A binder for this site on rubrerythrin from Syntrophomonadaceae faces a mixed chemical problem: it must cover aromatic and aliphatic side chains on a largely helical surface while accommodating the charged groups among them. Nothing here is measured in an experiment; structures and binding effects alike are computed.

Target sequence: MSSYEVSPQLISKIERIIDHDFEAMSLLAEVSEDIRDPTVRALITDIIGDEYGHVRFFTLLLASVTTIPVKTKMNEEYSVNLEEDNI

Starting minibinder: SEEELEEEVEEAYDRIMERMKEMASEQMDEDSPAFKRFLKGLEADRKAFEKILKEKGPEAFIHPLRFMERKLGLN

The binder's first two helices meet the target around Tyr52 and Arg56, and its third reaches Glu15, Asp19 and Phe22. Each trial edits the template, meaning the best design so far.

Trial 1 combines A34Y and F38W in helix 2, and the predicted call is much weaker binding. Tyr34 rests on target Asp46, whereas alanine touched Thr45. Trp38 keeps phenylalanine's contacts with target Tyr52 and Arg56, adding a backbone hydrogen bond to the latter, but binder Ala24 loses its bond to Tyr52. The combined bulk may unsettle this region.

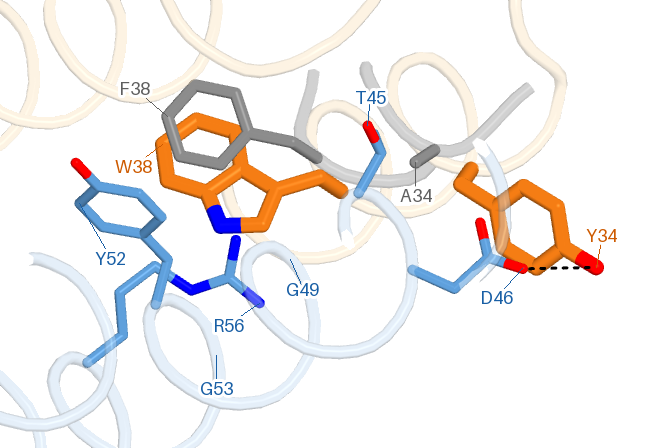
F38W and A34Y near target Thr45, Asp46, Tyr52 and Arg56, with old side chains gray, new ones orange and target residues blue. Only one of the repeated predictions is pictured each time, with dashes for its possible hydrogen bonds; the text follows the consensus of the predictions, so the two can differ.

For trial 2, I52W with K71H, we'd expect binding far weaker than the template's. In helix 2, Trp52 extends from target Leu60 to Ser64. In helix 3, His71 stays against target Phe22 but replaces lysine's salt bridge to Asp19 with a hydrogen bond. Either the added bulk or the lost charge pairing could be responsible.

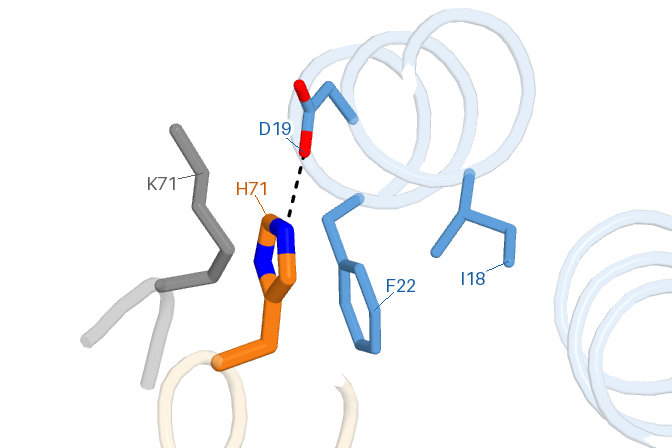
K71H beside target Ile18, Asp19 and Phe22.

Trial 3 makes G41E, and predicted binding improves. Glycine in helix 2 only grazes target Arg56, whereas glutamate forms a salt bridge with it. Charge complementarity is the likely benefit, perhaps helped by glutamate's greater preference for helices. The edit enters the template.

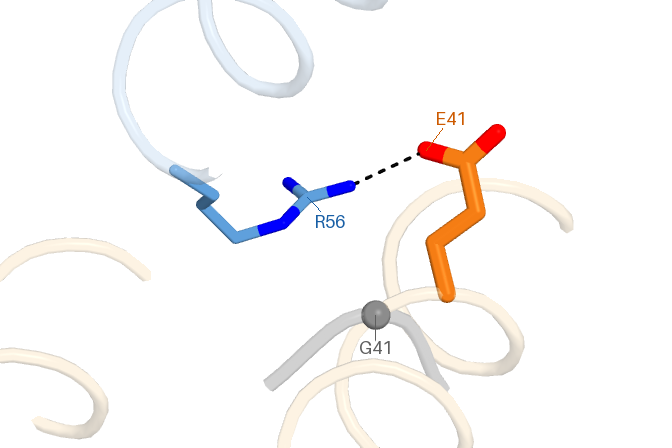
G41E beside target Arg56.

Trial 4 pairs M17W with R66I, and computed affinity rises over the template's. In helix 1, methionine touched only target Arg56, while tryptophan also covers Thr59 and Leu60. In helix 3, Ile66 meets target Tyr78, where arginine had no stable partner. Both plausibly bury more nonpolar surface, though their contributions cannot be separated. Both are carried forward.

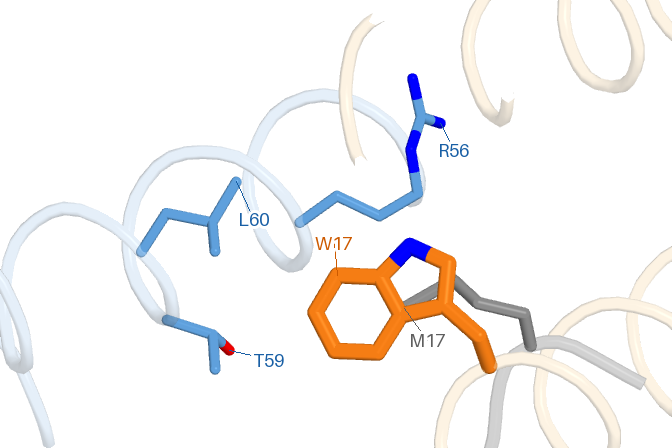
M17W against target Arg56, Thr59 and Leu60.

The variant in trial 5, D45L with K71N, is predicted to bind far less tightly. The edits remove the charges that paired binder Asp45 with target Arg56 and binder Lys71 with target Asp19. Losing both salt bridges may explain the result, but the modelled placement is too uncertain to describe new contacts.

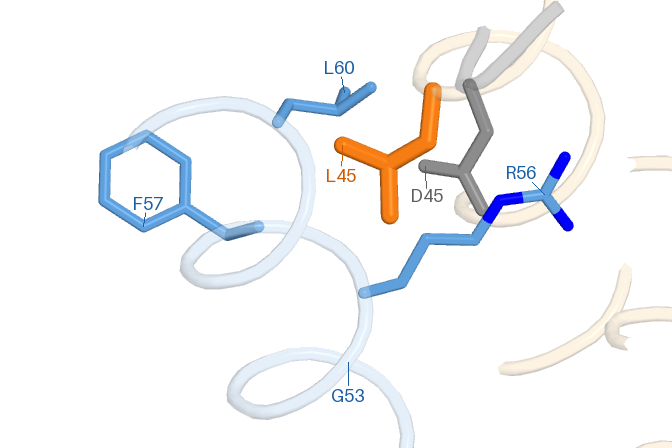
D45L near target Arg56, Phe57 and Leu60.

Trial 6 brings S32T and F67M, with a prediction of sharply reduced binding. Binder loop position 32 skims target Thr45 either way. Met67 in helix 3 still touches target Glu15 and Ile18, but a flexible chain may fill that space less well than a ring. Elsewhere, binder Trp17 leaves target Leu60.

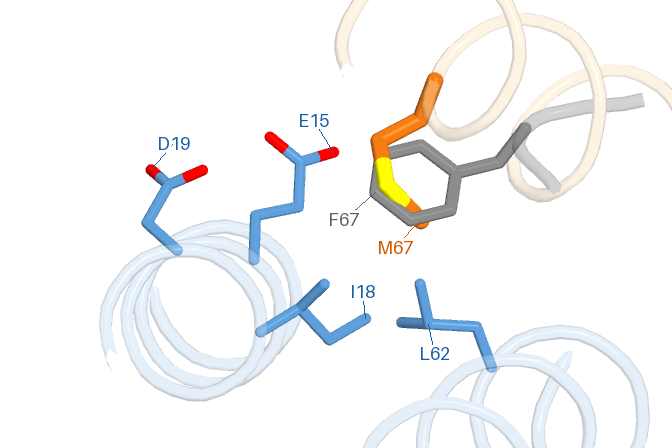
F67M near target Glu15, Ile18 and Leu62.

With L42V and F67L in trial 7, we'd expect much weaker binding than the template's. Val42 in helix 2, like leucine, scarcely reaches target Arg56. Leu67 keeps target Glu15 but loses Ile18, and binder Trp17 comes away from Thr59 and Leu60. Either smaller side chain could loosen the fit.

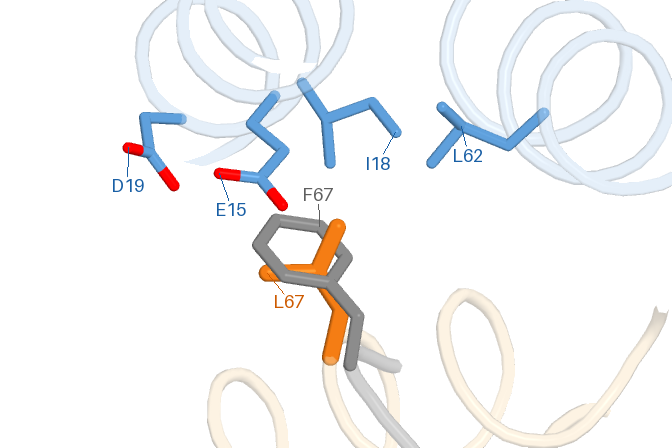
F67L near target Glu15, Ile18 and Leu62.

Trial 8 makes E4H, and predicted binding stays about the same. Neither side chain at this early position in helix 1 holds a lasting contact with the target, which probably explains the tolerance. The template keeps Glu4.

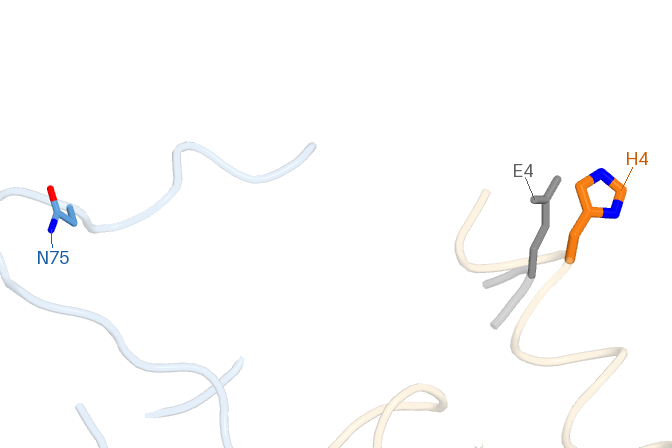
E4H with target Asn75.

In trial 9, A34G lowers computed affinity relative to the template. Alanine's methyl group sits on target Thr45, whereas glycine only brushes Asp46. Losing that small contact, or making helix 2 more flexible, could account for the decline.

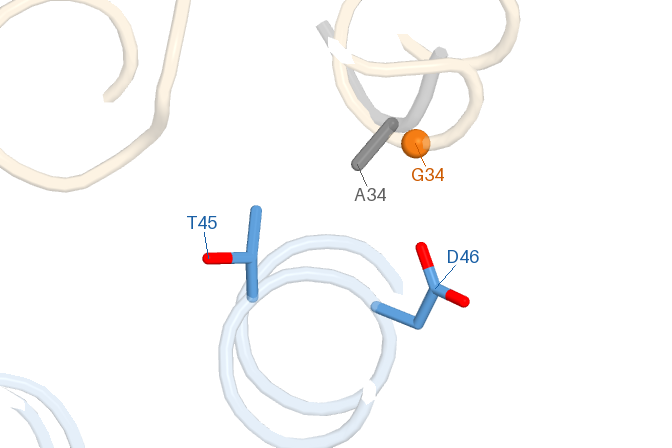
A34G near target Thr45 and Asp46.

The trial 10 variant, E8M with Q27V in helix 1, is modelled as binding much less tightly. Binder position 8 has no regular target contact before or after. Val27 touches target Ile48 but gives up glutamine's packing and hydrogen bond with Tyr52. That polar contact is a plausible loss, although it is not tested alone.

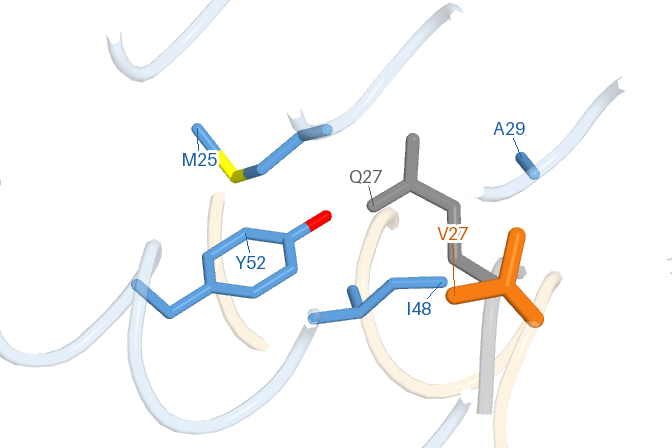
Q27V near target Ile48 and Tyr52.

For L42A in trial 11, the predicted call is reduced binding. Alanine actually contacts target Arg56 more than leucine does, yet binder Trp17 loses target Thr59 and Leu60. Leu42 may therefore support the binder's own helices, keeping other side chains in position.

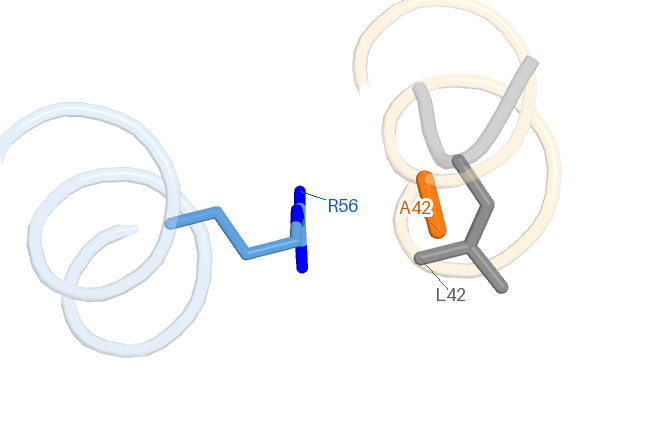
L42A beside target Arg56.

Trial 12 combines E41G and H63E, and we'd expect binding on par with the template's. Gly41 trades the salt bridge to target Arg56 for a backbone hydrogen bond. Glu63 in helix 3 loses histidine's bond to target Glu15, while binder Lys56 gains one to the backbone of target Thr66. Compensation is possible, but the contacts do not clearly explain why undoing G41E is tolerated here. The template stays.

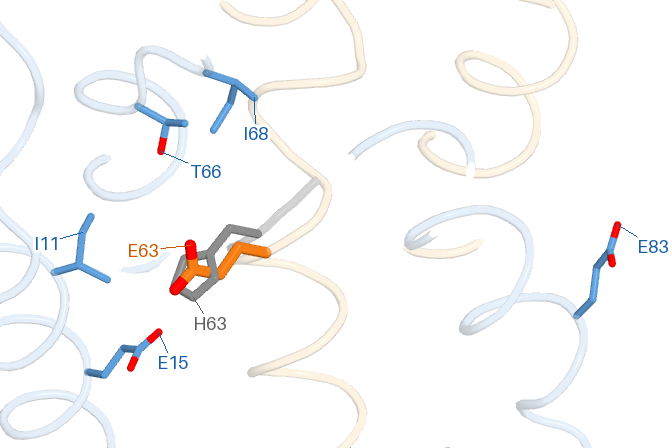
H63E near target Ile11, Glu15 and Thr66.

Trial 13 makes E8Q in helix 1 and E69A in helix 3, and predicted binding deteriorates greatly. Neither position holds a steady target contact before or after, so direct contacts offer no explanation. Binder Trp17 does shift from target Thr59 and Leu60 to Val55, suggesting an indirect effect.

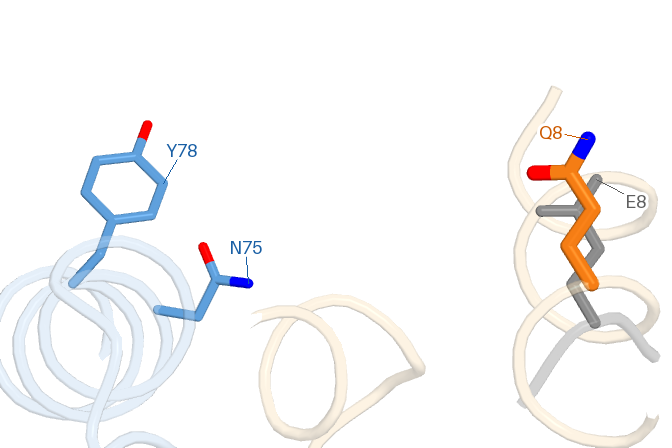
E8Q with target Asn75 and Tyr78.

With M20E and F67E in trial 14, computed affinity falls far below the template's. Glu20 in helix 1 keeps target Tyr52 but loses methionine's packing on Arg56. Glu67 replaces the ring against target Ile18 with a negative charge close to Glu15. Repulsion and lost nonpolar packing probably both matter.

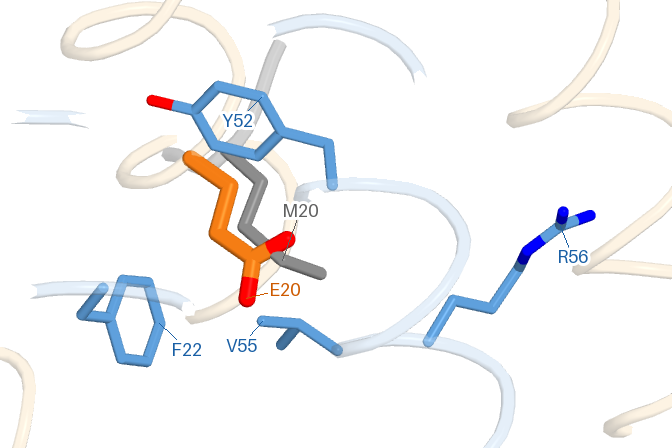
M20E near target Phe22, Tyr52, Val55 and Arg56.

The trial 15 variant, D45W with E59Q, is predicted to bind less tightly. Trp45 in helix 2 lies against target Arg56 but cannot form aspartate's salt bridge, and Gln59 in helix 3 loses glutamate's contact with target Lys71. The binder also shifts on the target, so the cause may extend beyond either contact.

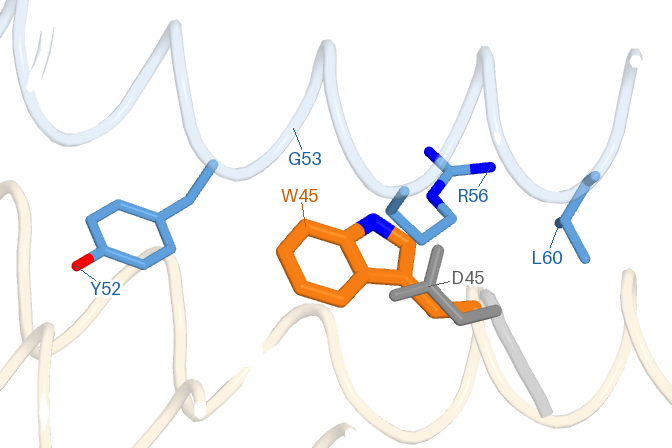
D45W near target Tyr52, Arg56 and Leu60.

Trial 16 pairs V9A with E41Q, and the prediction is reduced binding. Position 9 in helix 1 has no stable target partner either way. Gln41 touches and hydrogen-bonds to target Arg56, but lacks glutamate's charge. The weaker pairing may be the cost, though trial 12 tolerates its loss and Ala9 could affect the binder's own packing.

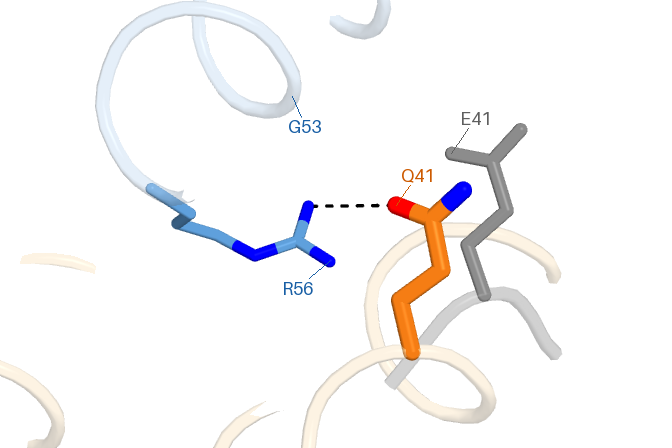
E41Q beside target Gly53 and Arg56.

The best design overall is the template from trial 4, carrying M17W, G41E and R66I. It is predicted to bind far better than the starting design, with a confidently modelled interface.

Final sequence: SEEELEEEVEEAYDRIWERMKEMASEQMDEDSPAFKRFLKELEADRKAFEKILKEKGPEAFIHPLIFMERKLGLN

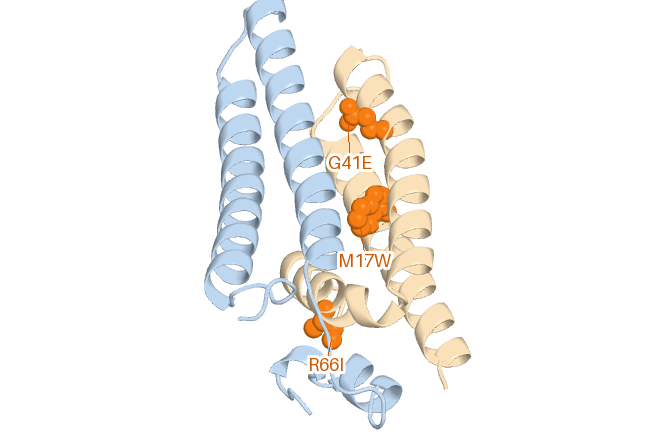
The final complex, with the target pale blue, the binder pale orange and side chains that differ from the start as orange spheres.

The predictions favor a binder that surrounds target Arg56 with both acidic and nonpolar groups: Glu41 and Asp45 for charge, Met20 and Phe38 for packing, and Trp17 reaching on to Thr59 and Leu60. Target Tyr52 is served by hydrogen bonds from binder Gln27 and Ala24. Along helix 3, the favored arrangement puts Phe67 against target Ile18, a positive Lys71 at Asp19, Met68 and Leu72 on Phe22, and nonpolar Ile66 on Tyr78. Many of these preferences rest on paired edits or on contacts alone, and so remain tentative.

Single edits support glutamate over glycine at binder position 41, alanine over glycine at 34, and leucine over alanine at 42. The predictions also discourage enlarging positions 34 and 38 together, replacing the ring at 67, especially with an acid beside target Glu15, and removing the charges at 45 and 71. Even positions with little target contact deserve care, since editing them can change how the rest of the binder is predicted to sit.